Side-chain substitutions in a minibinder against a Zoogloea tetratricopeptide repeat protein

The target was a tetratricopeptide repeat protein from Zoogloea sp., represented by this sequence: LSLSLDNLGQVAWARGALDEAETAYRESLDLRRQLAASGPDLPGAQDDLGYSLILLGLVEALRGELGLLREAETVLGALVRRFPDNPGYRAHWEQSKAALSAANDGPPAAGTSPA

The starting minibinder had this sequence: SSRAKRVILGFAEVFMKQSGEFLERIRKRMEENGGDGDEEIEEELENFLENYKKIMKFIAELLEELQ

All structures and binding outcomes described here were predictions, with no experimental measurements behind them.

The binder substitution F58L produced a large predicted loss against the starting sequence. In the binder's second helix, F58 had rested against target L55, L58 and V59, whereas the leucine variant could not be placed reliably on the target. This hydrophobic patch probably needed the broad aromatic ring.

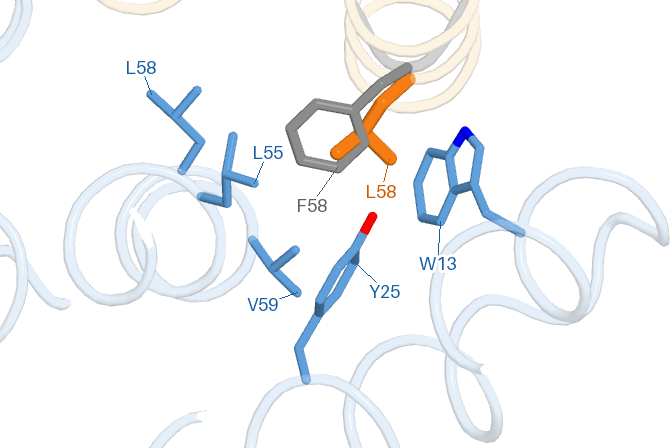
F58L overlaid on the earlier pose near target L55, L58 and V59, with the old side chain gray, the new one orange and target residues blue. Throughout, dashed lines are the polar contacts of just the one model drawn; the discussion ignores those that don't recur across predictions.

E50I, also in the second helix, ranked higher. Neither glutamate nor isoleucine made a lasting contact with the target, so the interface offered no explanation. The variant became the parent sequence, the running best from which subsequent variants were made and against which they were judged.

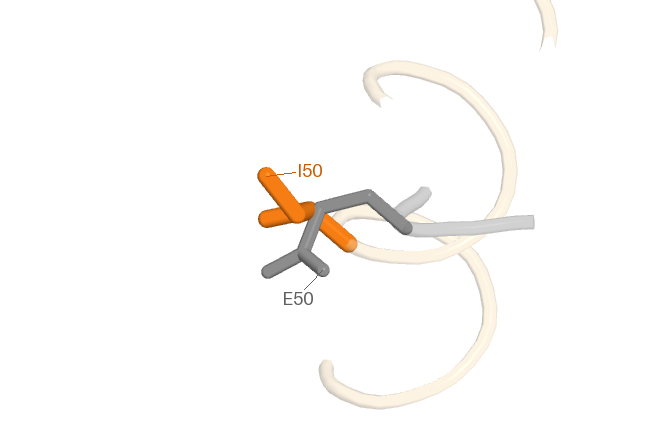
E50I, with no target residue close enough to show.

R6E, in the first helix, was computed to be unfavorable and was discarded. Arginine had hydrogen-bonded to the backbone of target A102 and A103, while glutamate only lay against A102. A carboxylate cannot donate hydrogen bonds to backbone carbonyls, which plausibly accounted for the loss.

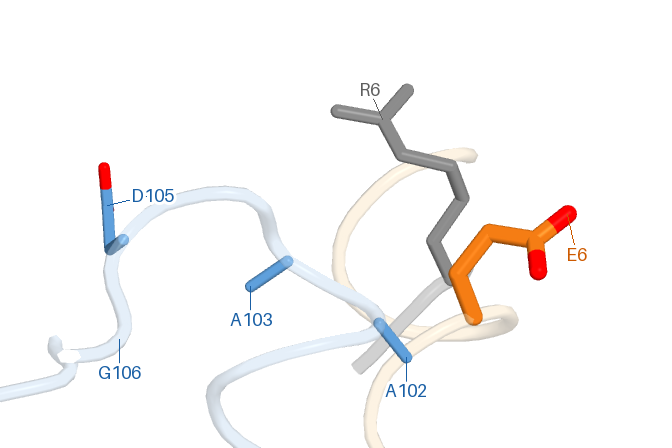
R6E beside target A102, A103 and D105.

Together, V14Q, K54S and E61L gave a large predicted gain. Q14 kept valine's contacts with target E94, Q95 and A98, adding an amide suited to that partly polar surface. The shorter S54 only grazed target Q10, where lysine had packed, and L61 settled against target W13, which glutamate had scarcely reached. This comparison could not apportion the credit, and all three entered the parent sequence.

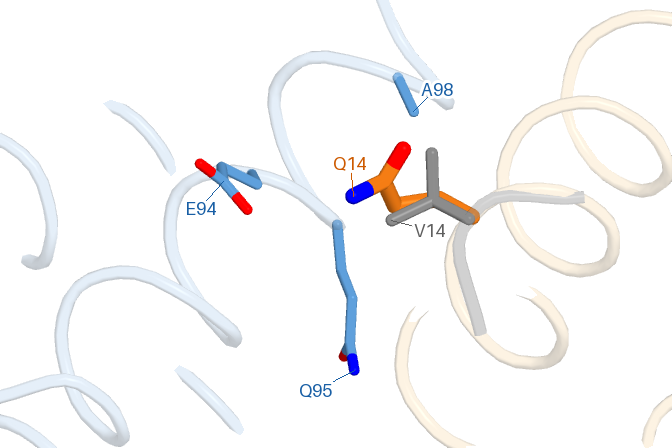
V14Q beside target E94, Q95 and A98.

K53M left the ranking essentially unchanged and was not retained. Neither side chain at this second-helix position engaged the target consistently, so removing the charge appeared to matter little.

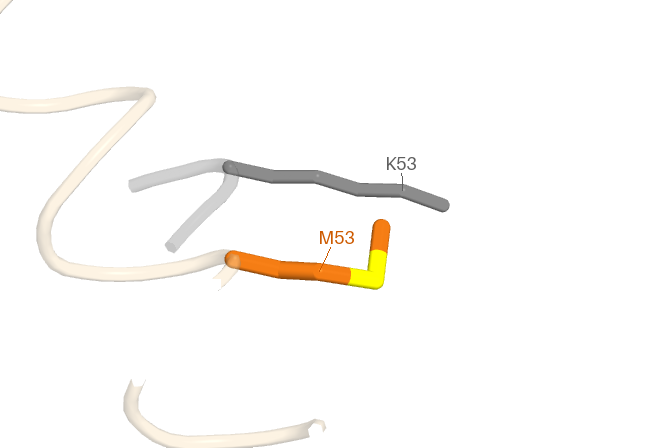
K53M, with no target residue within drawing range.

The combination of R3K, S54D and F58Y came out far behind in the prediction. K3 stayed against target A103 but lacked arginine's hydrogen bond to the G64 backbone and its contact with target L66. D54 lost the marginal contact with Q10. Y58 hydrogen-bonded to the backbone of target L55 and remained against Y25 and V59, but no longer packed against target L18 or L58. A hydroxyl may have fitted this nonpolar patch poorly, although no substitution could be blamed individually. The parent sequence was kept.

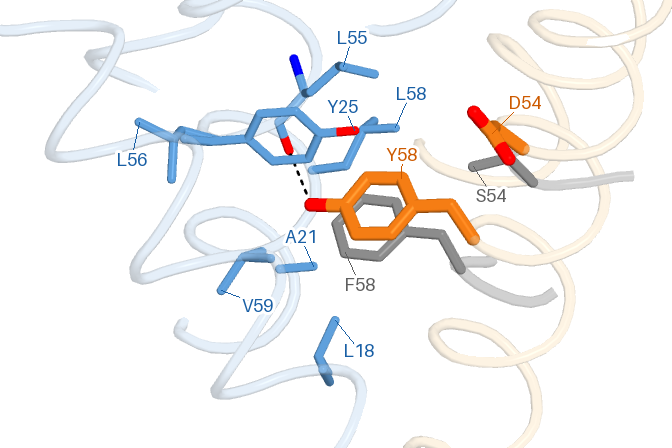
F58Y and S54D, with target L18, Y25, L55, L58 and V59.

A predicted gain followed from Q18N in the first helix. Asparagine preserved the packing on target A91 and the hydrogen bonds to E94 and Q95, giving up only the bond to the A91 backbone. Elsewhere, binder F15 reached target Q95 and binder R25 reached P87, though binder E21 approached the like-charged E94. The shorter side chain may have let the helix sit closer. N18 joined the parent sequence.

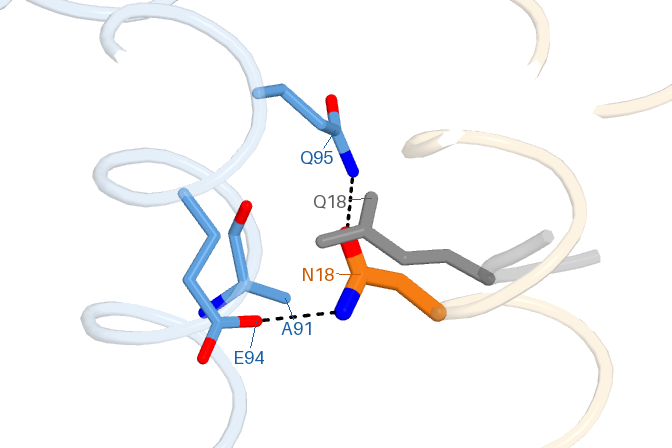
Q18N beside target A91, E94 and Q95.

K57R was computed to be about neutral. Arginine reached from the second helix to target W13, where lysine had no persistent contact, but this brought no evident benefit and K57 stayed.

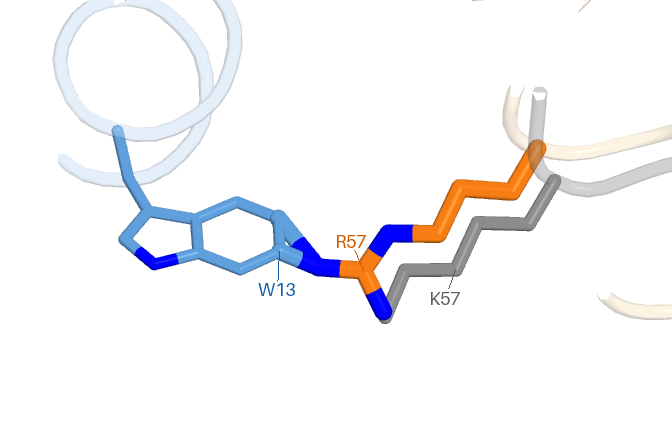
K57R beside target W13.

A variant carrying V7Y, L62I and E64D ranked far lower and was set aside. Binder V7 had fitted against target A61, A99 and A103, binder L62 had packed against target L58, V59 and L62, and E64 had no regular partner. No reliable binding arrangement emerged for the variant. Either the bulk of tyrosine or the altered branching of isoleucine could have disturbed the packing.

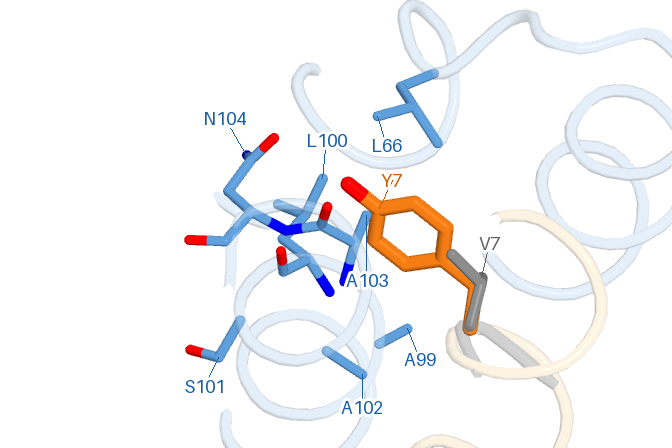
V7Y overlaid on the earlier pose near target L66, A99, A102 and A103.

With N51H, the prediction hardly moved. Histidine packed against target Y51 and hydrogen-bonded to it, whereas asparagine had only brushed it. The added interaction in the second helix did not translate into a gain, and N51 remained.

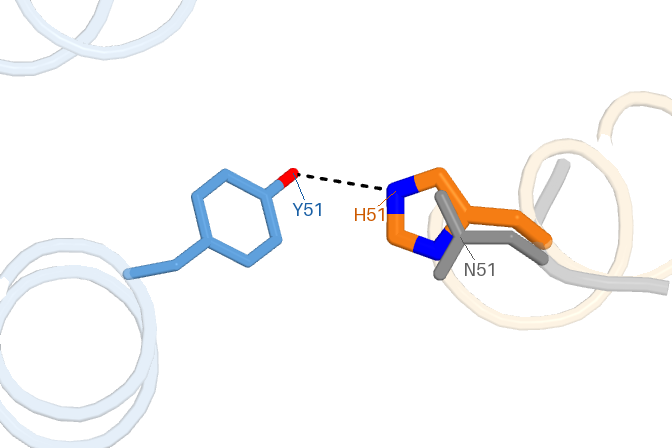
N51H beside target Y51.

V7Y alone caused a large predicted loss and was rejected. Tyrosine kept target A61 and A103 and reached target L66 and A102, but left A99, while binder F58 lost contact with target Y25. The ring was probably too large for the alanine-lined site and shifted the binder. This substitution could by itself have accounted for the loss in the earlier combination.

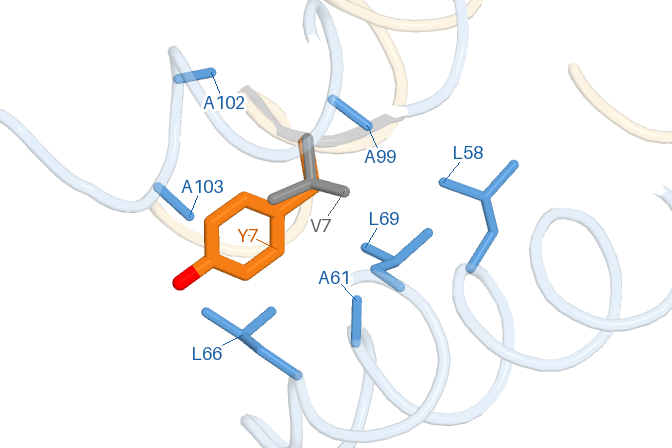
V7Y among target A61, L66, A99, A102 and A103.

L61E, which restored the starting residue, came out behind in the prediction. Leucine lay against target A14 in the current parent sequence, and glutamate lay against W13 instead. New contacts of binder R6 with target G106 and binder K57 with A14 did not compensate. A nonpolar side chain apparently suited this edge better, suggesting that E61L had contributed to the earlier three-substitution gain. L61 was kept.

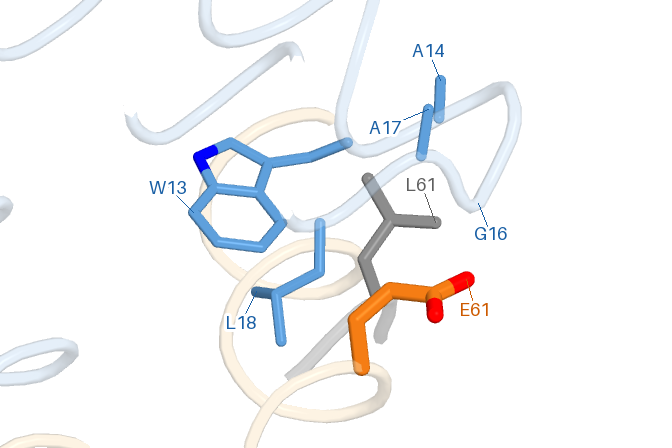
L61E near target W13 and A14.

F11L was computed to be strongly unfavorable and was not adopted. F11 had extended from the first helix to target I54, L58 and Q95, and with leucine the complex could not be modelled with confidence. As at binder position 58, a smaller aliphatic group seemed unable to fill the space of the ring.

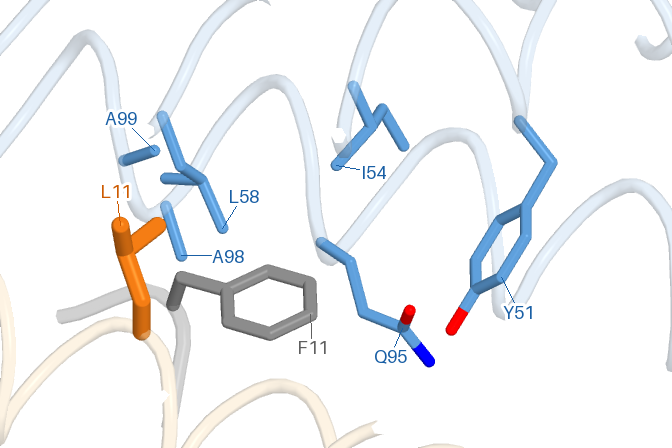
F11L overlaid on the earlier pose near target I54, L58 and Q95.

E65F ranked level with the parent sequence, which was retained. Phenylalanine kept the packing against target L18 and L62 but gave up the salt bridge to R15, and binder L62 lost contact with target V59. Better hydrophobic coverage near the end of the second helix may have offset these losses.

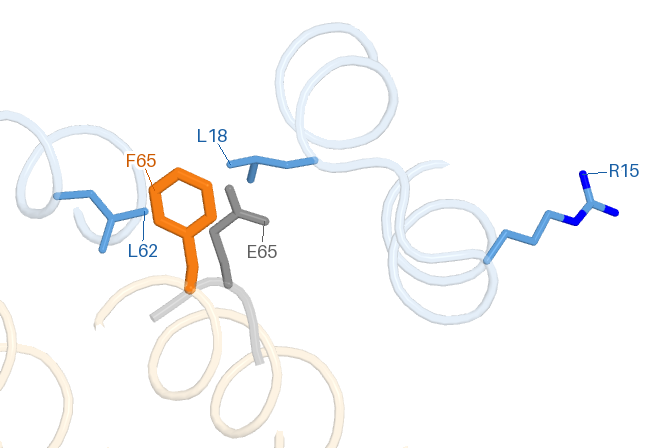
E65F beside target R15, L18 and L62.

E64D alone made no appreciable difference to the prediction and was not carried forward. Neither acidic residue held a contact with the target, making this substitution an unlikely cause of the loss when it had accompanied V7Y and L62I.

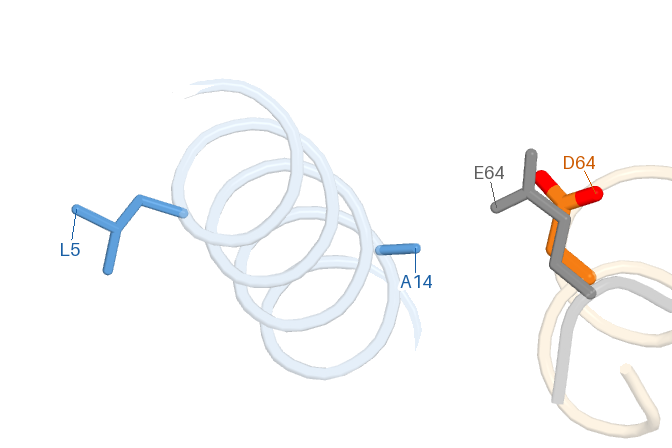
E64D, with target L5 and A14.

Combining I26Q, N51H and K53E yielded neither a predicted gain nor a loss. Binder positions 26 and 53 stayed out of regular contact with the target, even with the charge reversed at 53. H51 again lay against target Y51, here without the hydrogen bond. None of the three was kept.

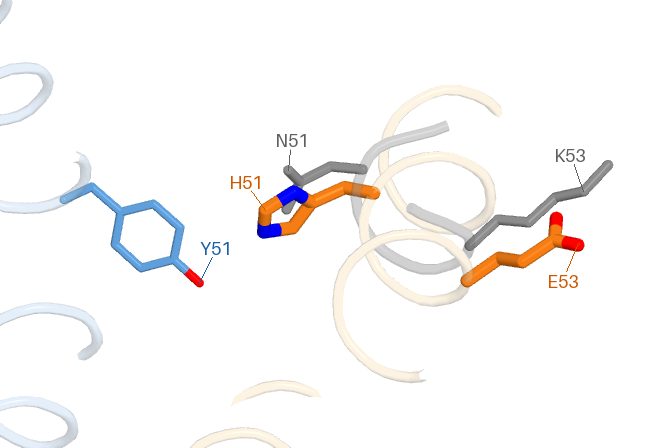
N51H and K53E, with target Y51.

R3Q, K5R and N51H together also ranked about even, leaving the parent sequence in place. Q3 remained against target A103 but lost the hydrogen bond to the G64 backbone, position 5 had no stable partner, and H51 packed against and hydrogen-bonded to target Y51. The G64 bond therefore seemed dispensable, unless the other substitutions masked its loss.

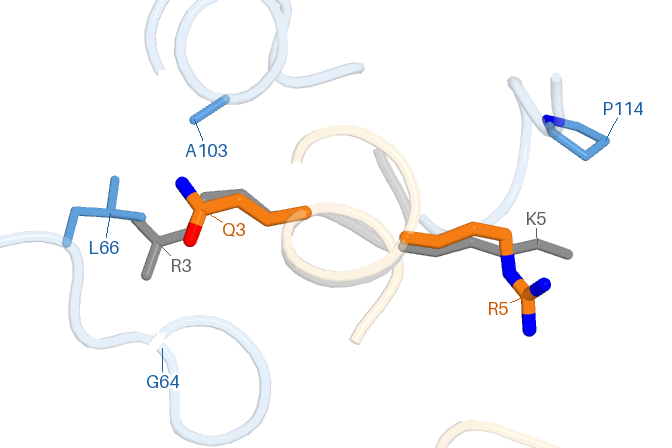
R3Q and K5R, with target G64, L66 and A103.

A large predicted loss accompanied R6K, F11L and L62T, and the variant was dropped. R6 had hydrogen-bonded to the backbone of target A102 and formed a salt bridge with D105, while binder F11 and L62 had both packed around target L58. The variant had no dependable modelled position on the target. Since F11L alone had done the same, little could be inferred about lysine at 6 or threonine at 62.

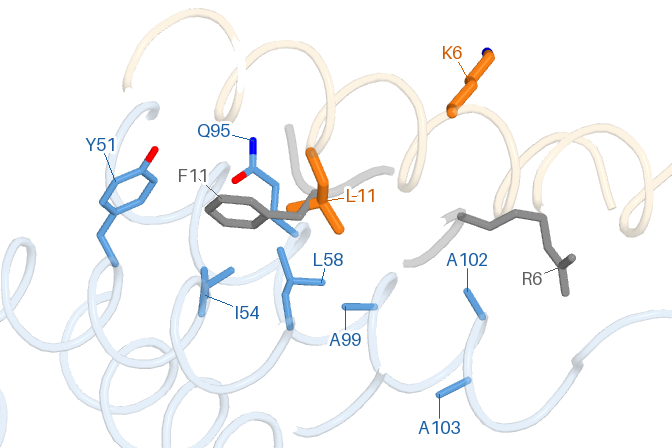
F11L and R6K, with target I54, L58, Q95, A102 and A103.

N18T came out even in the prediction, and N18 was retained. Threonine kept the contact with target A91 and the hydrogen bond to Q95 but lost the bond to E94, while binder S54 packed against target Q10. Both short polar residues thus served here, suggesting that compactness mattered more than the E94 bond.

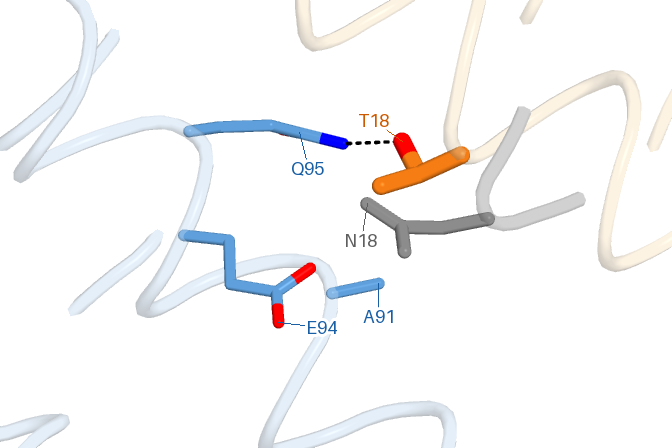
N18T beside target A91, E94 and Q95.

The best design overall carried V14Q, Q18N, E50I, K54S and E61L. It ranked far higher than the starting sequence, and its interface was predicted with confidence.

Its sequence was: SSRAKRVILGFAEQFMKNSGEFLERIRKRMEENGGDGDEEIEEELENFLINYKSIMKFIALLLEELQ

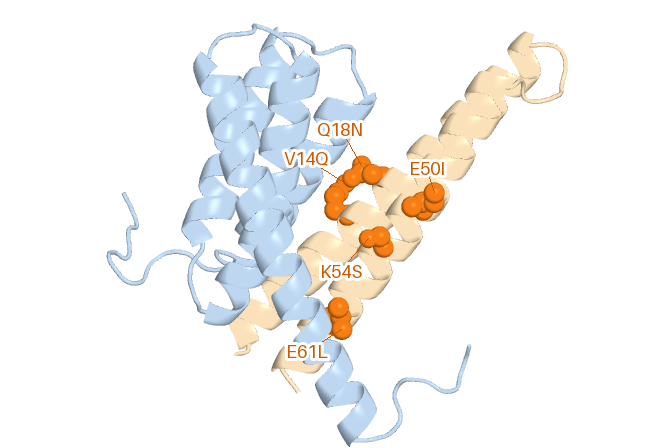
The whole final complex, with the target pale blue, the binder pale orange and side chains differing from the start as orange spheres.

The predictions favored a closely fitted hydrophobic core, with phenylalanine at binder position 11 against target I54, L58 and Q95, phenylalanine at 58 against target L18, Y25, L55, L58 and V59, and a small valine at 7 among target A61, A99 and A103. Binder I55, L62 and L66 extended this surface, although none was varied alone. At the edges, the predictions preferred leucine to glutamate at 61, near target A14, and arginine to glutamate at 6, near A102 and D105. The polar patch around target E94 and Q95 was best served by a short polar residue at 18 and accommodated glutamine at 14.

The substitutions to avoid, on these predictions, were leucine in place of either core phenylalanine, a bulky ring at 7, an acidic residue at 6 or 61, and possibly tyrosine at 58. Isoleucine at 50 was favored for reasons the contacts did not reveal, whereas new peripheral contacts at 51 and 57 brought no computed advantage.